The surface this nanobody comes to cover, on a TIGR01244 family phosphatase from Rhizobium, combines strands and loops near the target's N-terminus with a neighbouring helical face. Every structure and effect on binding described here is computed, not measured.

Target: MHRILPPKEPQMSIRSIDPSFHVTSQIKPSQLREIAELGFKTVICMRPDKEGFLQPSFEEVEEAARGAGLEAHYLPVIPGSISFDQARQLKELLANQSGPILAYCASGMRCVAAYDLAKRA

Starting nanobody: DVQLVESGGGLVQPGGSLRLSCAYSGSISYLFSMDWYRQAPGKERELVAGIDFMVVLGADSTNYADSVKGRFTISRDSAKNTVYLQMNSLKPEDTAVYYCNAEAVAGGKEGSYWGQGTQVTVSS

In silico complex, binder last:
Amino acid sequence: MHRILPPKEPQMSIRSIDPSFHVTSQIKPSQLREIAELGFKTVICMRPDKEGFLQPSFEEVEEAARGAGLEAHYLPVIPGSISFDQARQLKELLANQSGPILAYCASGMRCVAAYDLAKRA
Amino acid sequence: DVQLVESGGGLVQPGGSLRLSCAYSGSISYLFSMDWYRQAPGKERELVAGIDFMVVLGADSTNYADSVKGRFTISRDSAKNTVYLQMNSLKPEDTAVYYCNAEAVAGGKEGSYWGQGTQVTVSS
Repeated sequence: MHRILPPKEPQMSIRSIDPSFHVTSQIKPSQLREIAELGFKTVICMRPDKEGFLQPSFEEVEEAARGAGLEAHYLPVIPGSISFDQARQLKELLANQSGPILAYCASGMRCVAAYDLAKRA
Repeated sequence: DVQLVESGGGLVQPGGSLRLSCAYSGSISYLFSMDWYRQAPGKERELVAGIDFMVVLGADSTNYADSVKGRFTISRDSAKNTVYLQMNSLKPEDTAVYYCNAEAVAGGKEGSYWGQGTQVTVSS
């Protein structure tokens, strides 16, 4: 009797907003090597530290990103409360990156809302 | 600003089929997901089936509650701005009000939107 392993899902639920900007839900430091292998050059954390139970801190993600050769940026956004200054900061990050960006928050929705506003800023 | 309108509910015998529709409209910048929930009298609202749009590799991802796997199928027709729930082999336990839910960005703001619901009754 042959044992068949279930098919693996893609490891993260990454949504491609456009070729340069992708979003996902909360990531773990252990995933940063895989993120680099997928071809991302930059990770943007849009989730404030200590927002969720057992949430990895930005500092933990940043350390893992550095170890994987990725840039990491902290741009925390409170849900439903994206400011013009935050949109402008995101726009500047988008303009200054040479490769595809993966942004995350709790679910990725905040990142998309911020991106939408940044494109119009 | 997002509107969801469910239709297709009704009375059906056990073993029968129904197809629910959820038509969505409004100024949507990004649509993350469309889900079907149901709520029977005296019970909590529960997730039945969902579609997450445009996940890795550009394909939609579907999920189902264990109680409906193999009987219900969620699908979409983006040309018609509509999500469907095909319900086969219906059981009395499927009797509930069915609600559709969208997680979307509209007007620069993330939000969760709900329809008014459609009644499904499975009875002899």

Numbering is sequential along each chain, not by an antibody scheme. Target residues are marked as such, and all others are the binder's.

## Design 1

Q: F32L in CDR1 and E110R in CDR3 alter a starting design whose placement on the target is uncertain. What is their predicted effect on binding?

A: Negative. The variant cannot be placed reliably either, so contacts offer no explanation. The starting design stays.

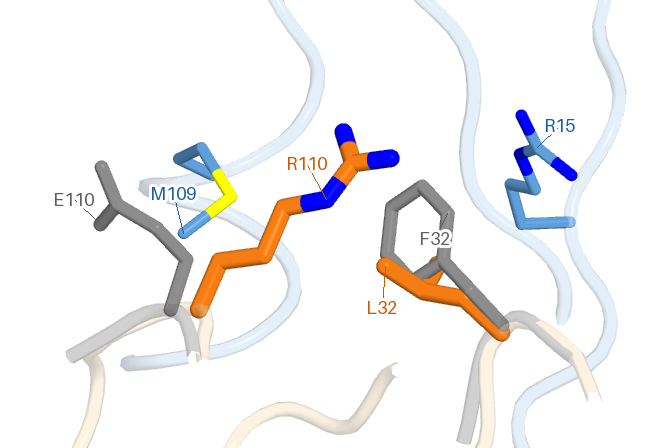
E110R and F32L near target R15 and M109, with the old binder laid onto the new pose (old side chains gray, new orange, target blue). Dashes in these pictures mark polar contacts in a single prediction; some don't hold up in repeat predictions, and the text doesn't count them.

## Design 2

Q: Suppose V56A in CDR2 and G107L in CDR3 are present, at positions with no reliable contacts yet. Is the nanobody predicted to become a poorer binder?

A: No, a better one, and both mutations are kept. A definite pose emerges, with A56 against target S16 and L107 grazing target D116 and R120. Either mutation could be responsible.

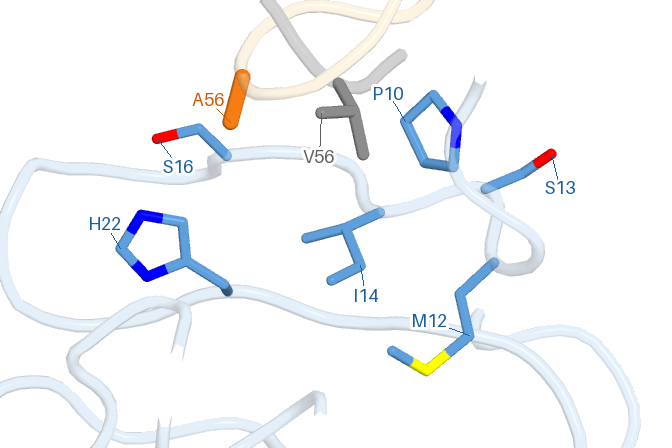
V56A near target I14, S16 and H22.

## Design 3

Q: F32 lies against target R15, G108, M109 and V112, and L57 in CDR2 against target I14. What is the computed outcome of F32I with L57M?

A: A large reduction, and both are dropped. The pose becomes uncertain. Isoleucine may fill the site less well than a ring, though L57M could share the blame.

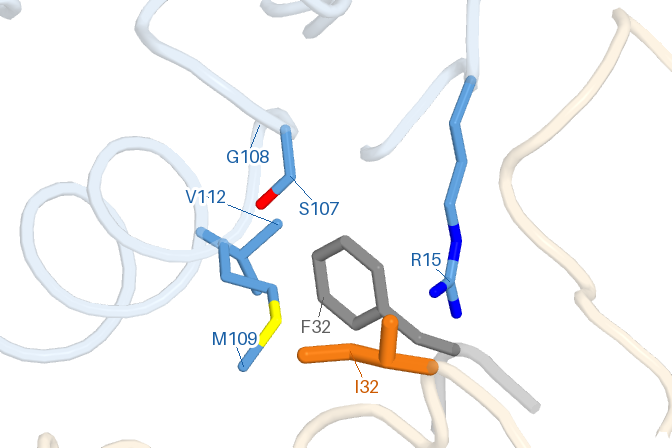
F32I near target R15, M109 and V112.

## Design 4

Q: S29 in CDR1 hydrogen-bonds to target D116, while F32 sits among target R15, G108, M109 and V112. Is the S29F, F32W variant predicted to be the better binder?

A: Yes, predicted far better, and both carry forward. F29 meets target I17, V112, Y115, D116 and K119. W32 keeps the old contacts and adds target V23, S107 and a backbone hydrogen bond to target R15. Together, the larger side chains probably bury more nonpolar surface.

Elsewhere, L57 pairs backbones with target I14, V105 reaches target M109, and L107's backbone bonds to target D116. E110 loses a hydrogen bond to target G80.

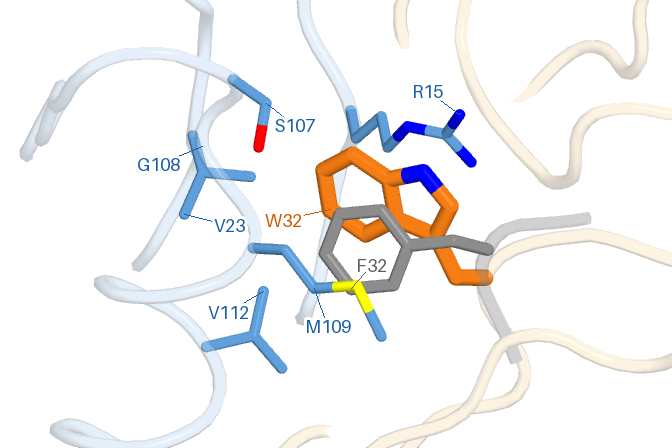
F32W among target R15, V23, S107, M109 and V112.

## Design 5

Q: M54 in CDR2 shares a backbone hydrogen bond with target S16. Relative to the best design so far, is M54G expected to raise or lower binding?

A: Raise it, most likely, so it is kept. G54 only brushes target I14, R15 and S16, which does not explain the gain. Glycine may let the loop bend more comfortably.

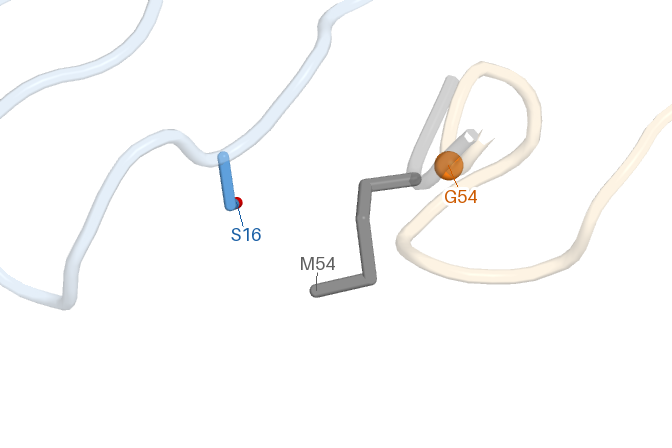
M54G beside target S16.

## Design 6

Q: G54 brushes target I14 to S16, and E110 rests on target M109 and R110. Frankly, is G54L with E110F bad news for binding?

A: Yes, predicted binding suffers badly, and neither is kept. L54 gains a backbone bond with target S16, but F110 contacts only target M109, which V105 leaves. Losing glycine's flexibility, the negative charge near target R110, or both may be the cause.

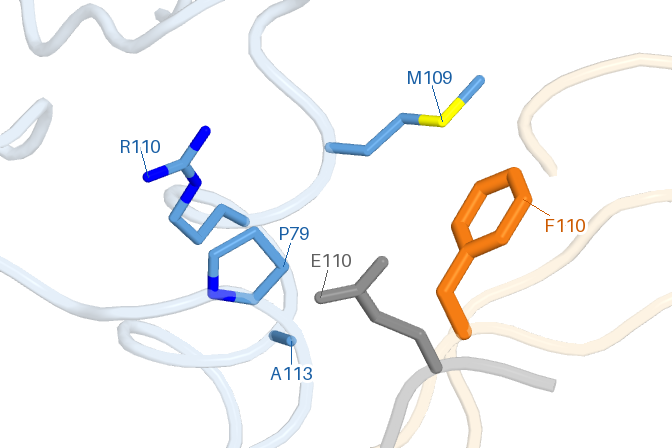
E110F near target M109 and R110.

## Design 7

Q: Y30 in CDR1 touches target I17 and V112, and E110 touches target M109 and R110. What is the modelled effect of Y30F with E110L?

A: Negative, so both are discarded. F30 keeps the same neighbours, and G54 gains a backbone bond with target S16. However, L110 retains only target M109, and V105 loses that contact. This suggests the glutamate matters, without ruling out the tyrosine hydroxyl.

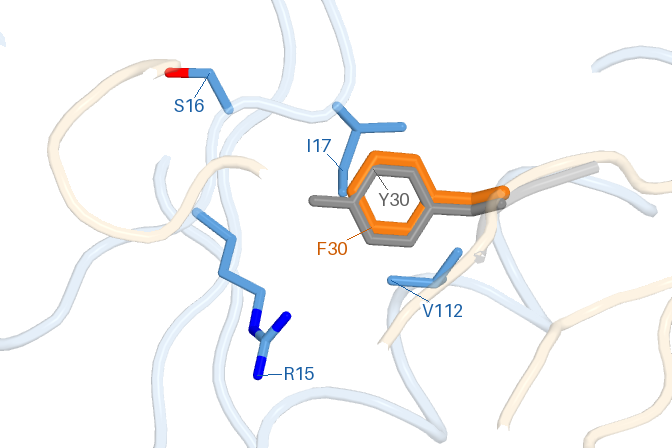
Y30F near target S16, I17 and V112.

## Design 8

Q: Suppose E110K alone replaces the glutamate lying on target M109 and R110. Is the nanobody expected to become a poorer binder?

A: Yes, a far poorer one by prediction, so E110 stays. No reliable pose remains. Lysine reverses the charge beside target R110, making repulsion a plausible reason.

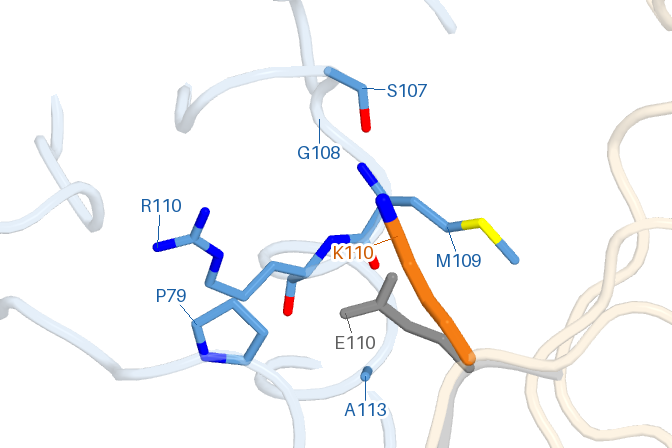
E110K laid onto the earlier pose, near target M109 and R110.

## Design 9

Q: F29 covers target I17, V112, Y115, D116 and K119, and V55 in CDR2 leans on target R15. What is the predicted outcome of F29H with V55D?

A: A large reduction, and both are dropped. H29 hydrogen-bonds to target D116 and R120 but rests only against target D116, while D55 bonds to the backbone of target S16. The pose shifts: E103 reaches target M109 as V105 leaves it, E110 bonds to target G80, and L107 loses its bond to target D116. The new polar contacts apparently cannot replace the lost nonpolar ones.

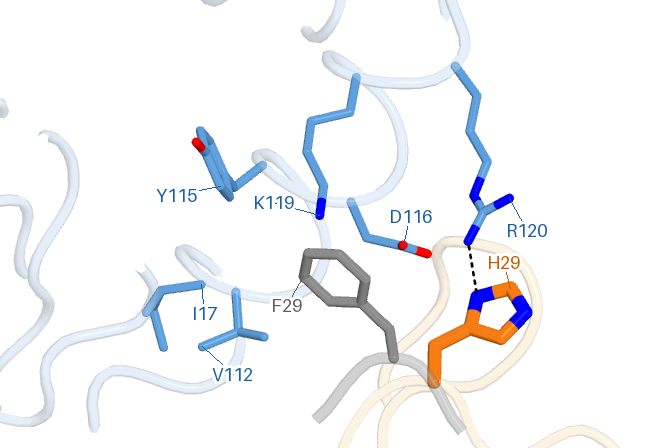
F29H near target Y115, D116 and R120.

## Design 10

Q: L57 skims target I14, while A104 and A106 in CDR3 skim target M109 and D116, respectively. Is the L57I, A104K, A106G variant predicted to be the better binder?

A: No, predicted far worse, and none is kept. Its placement is too uncertain to reveal why. A bulky charge at 104 or added flexibility at 106 could unsettle CDR3, but no mutation is isolated.

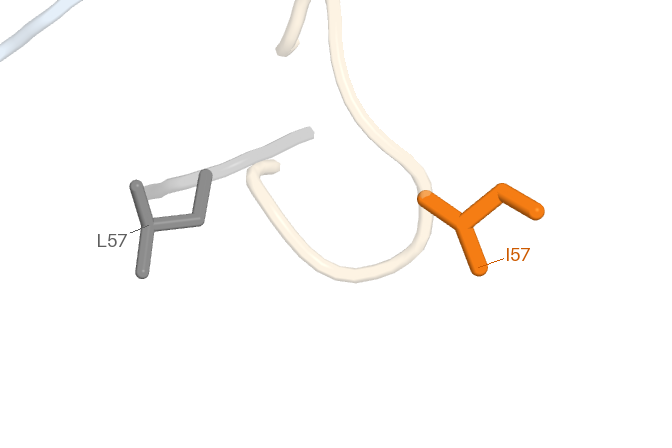
L57I laid onto the earlier pose, with no target residue close enough to draw.

## Design 11

Q: A56 now has no consistent contact with the target. Relative to the best design so far, is A56V expected to raise or lower binding?

A: Neither; predicted binding is about unchanged, and A56 stays. V56 just reaches target I14, and Y30 gains contact with target R15, apparently too little to matter.

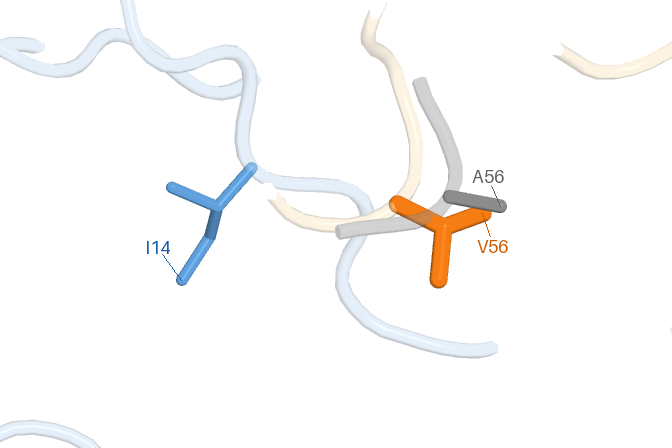
A56V beside target I14.

## Design 12

Q: A56 lacks a steady partner, L57 skims target I14, and L107's backbone bonds to target D116. Is combining A56V, L57I and L107G bad news for binding?

A: No, good news: predicted binding rises, and all three carry forward. V56 and I57 both pair backbones with target I14 and lie against it, with V56 also touching target S16 and I57 target L38. Y30 bonds to the backbone of target S16, and D52 settles against target R15 in a salt bridge. G107 only grazes target D116 and R120.

Valine and isoleucine are beta-branched and favor an extended backbone, which may help pairing. Since A56V alone is neutral, the gain seems to need at least one of the other mutations.

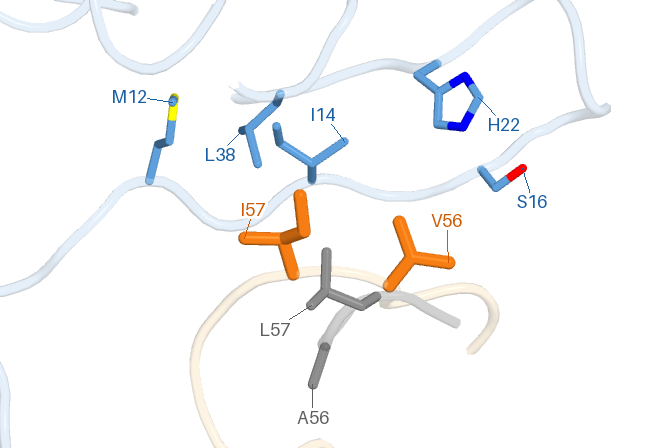
L57I and A56V near target I14, S16 and L38.

## Design 13

Q: The backbone of binder G108 in CDR3 bonds to target D116, and E110 contacts target M109 and R110. What is the predicted effect of G108T with E110A?

A: Strongly negative, so neither is kept. The nanobody has no dependable pose. Threonine may restrict the turn, and alanine removes the charge near target R110; either could contribute.

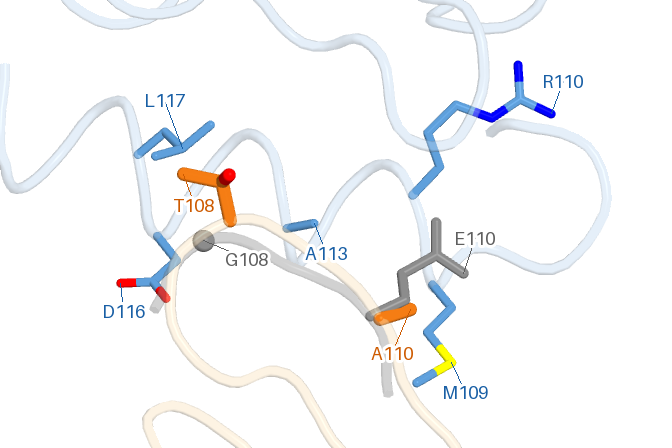
G108T and E110A laid onto the earlier pose, near target M109, R110 and D116.

## Design 14

Q: Suppose F29Y adds a hydroxyl to the ring lying among target I17, V112, Y115, D116 and K119. Does the modelled binder become poorer?

A: Yes, far poorer by prediction, and F29 stays. The pose is no longer well defined. The site may lack room or a hydrogen-bond partner for the hydroxyl.

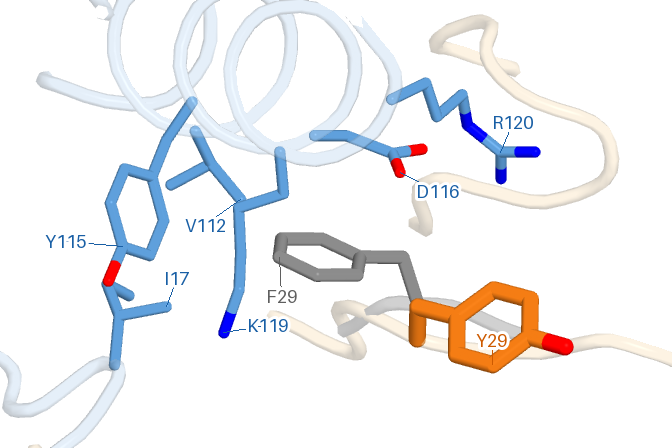
F29Y laid onto the earlier pose, near target I17, Y115 and K119.

## Design 15

Q: F29 occupies that same patch, and binder G108 bonds through its backbone to target D116. Is the F29L, G108Q variant predicted to be the better binder?

A: No, predicted far worse, and both are dropped. It cannot be placed with confidence. Leucine may not match the ring's flat surface, or glutamine may strain the CDR3 turn.

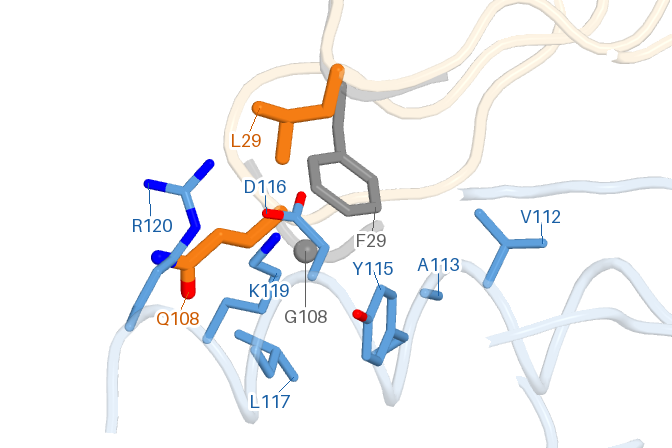
F29L and G108Q laid onto the earlier pose, near target V112, Y115 and D116.

## Design 16

Q: In CDR2, F53's backbone bonds to target R15, and G58 brushes target M12 and S13. Relative to the best design so far, is F53L with G58M expected to raise or lower binding?

A: Lower it, most likely, so neither is kept. L53 retains the bond, and M58 lightly touches target Q11 to S13. But Y30 loses its bond to target S16, and D52 no longer nestles against target R15, suggesting an indirect disturbance.

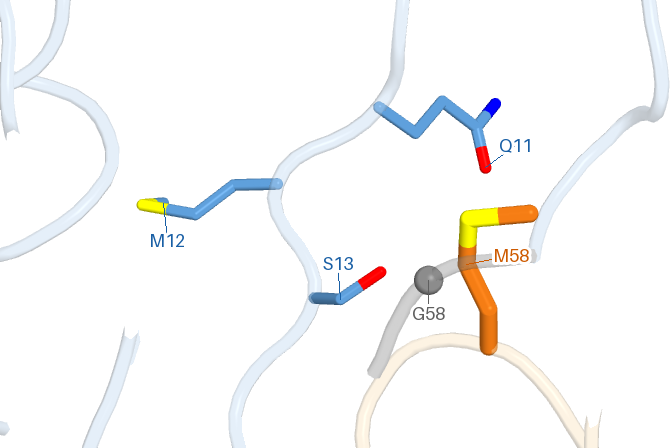
G58M near target Q11, M12 and S13.

## Design 17

Q: G54 now shares a backbone hydrogen bond with target S16. Plainly put, is G54M bad news for binding?

A: Yes, predicted binding suffers greatly, and G54 stays. M54 only grazes target I14 to S16. Y30 loses its bond to target S16, while D52 and V56 lose their close fit against target R15 and I14, respectively. Glycine probably permits the loop shape that supports these contacts.

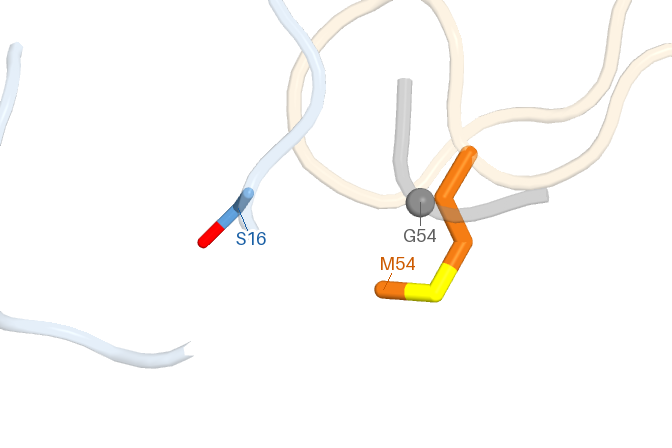
G54M beside target S16.

## What the target wants

Design 12 is the best overall, predicted to bind far better than the start and with a confidently modelled interface. It carries S29F, F32W, M54G and L57I, while positions 56 and 107 are back to their starting residues.

Final nanobody: DVQLVESGGGLVQPGGSLRLSCAYSGSIFYLWSMDWYRQAPGKERELVAGIDFGVVIGADSTNYADSVKGRFTISRDSAKNTVYLQMNSLKPEDTAVYYCNAEAVAGGKEGSYWGQGTQVTVSS

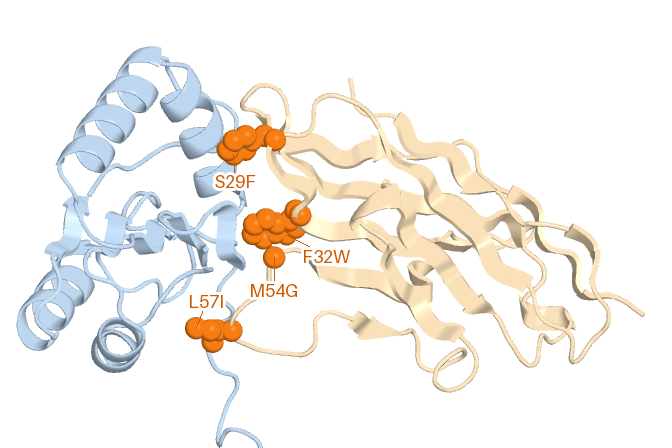
The final complex, with the target pale blue, the binder pale orange and side chains that differ from the start as orange spheres.

In CDR1, the predictions favor aromatic side chains: F29 between target I17 and the helix, Y30 beside it, and W32 spanning target R15, V23 and M109. In CDR2, they favor glycine at 54, beta-branched V56 and I57 pairing with target I14, and acidic D52 facing target R15. In CDR3, they favor nonpolar V105 against the helix, binder G108 at target D116, and acidic E110 beside target M109 and R110.

The clearest things to avoid, each isolated in the predictions, are tyrosine at 29, methionine at 54 and lysine at 110. Combined mutations also argue, less directly, against histidine or leucine at 29, uncharged residues at 110, and replacing glycine at 108.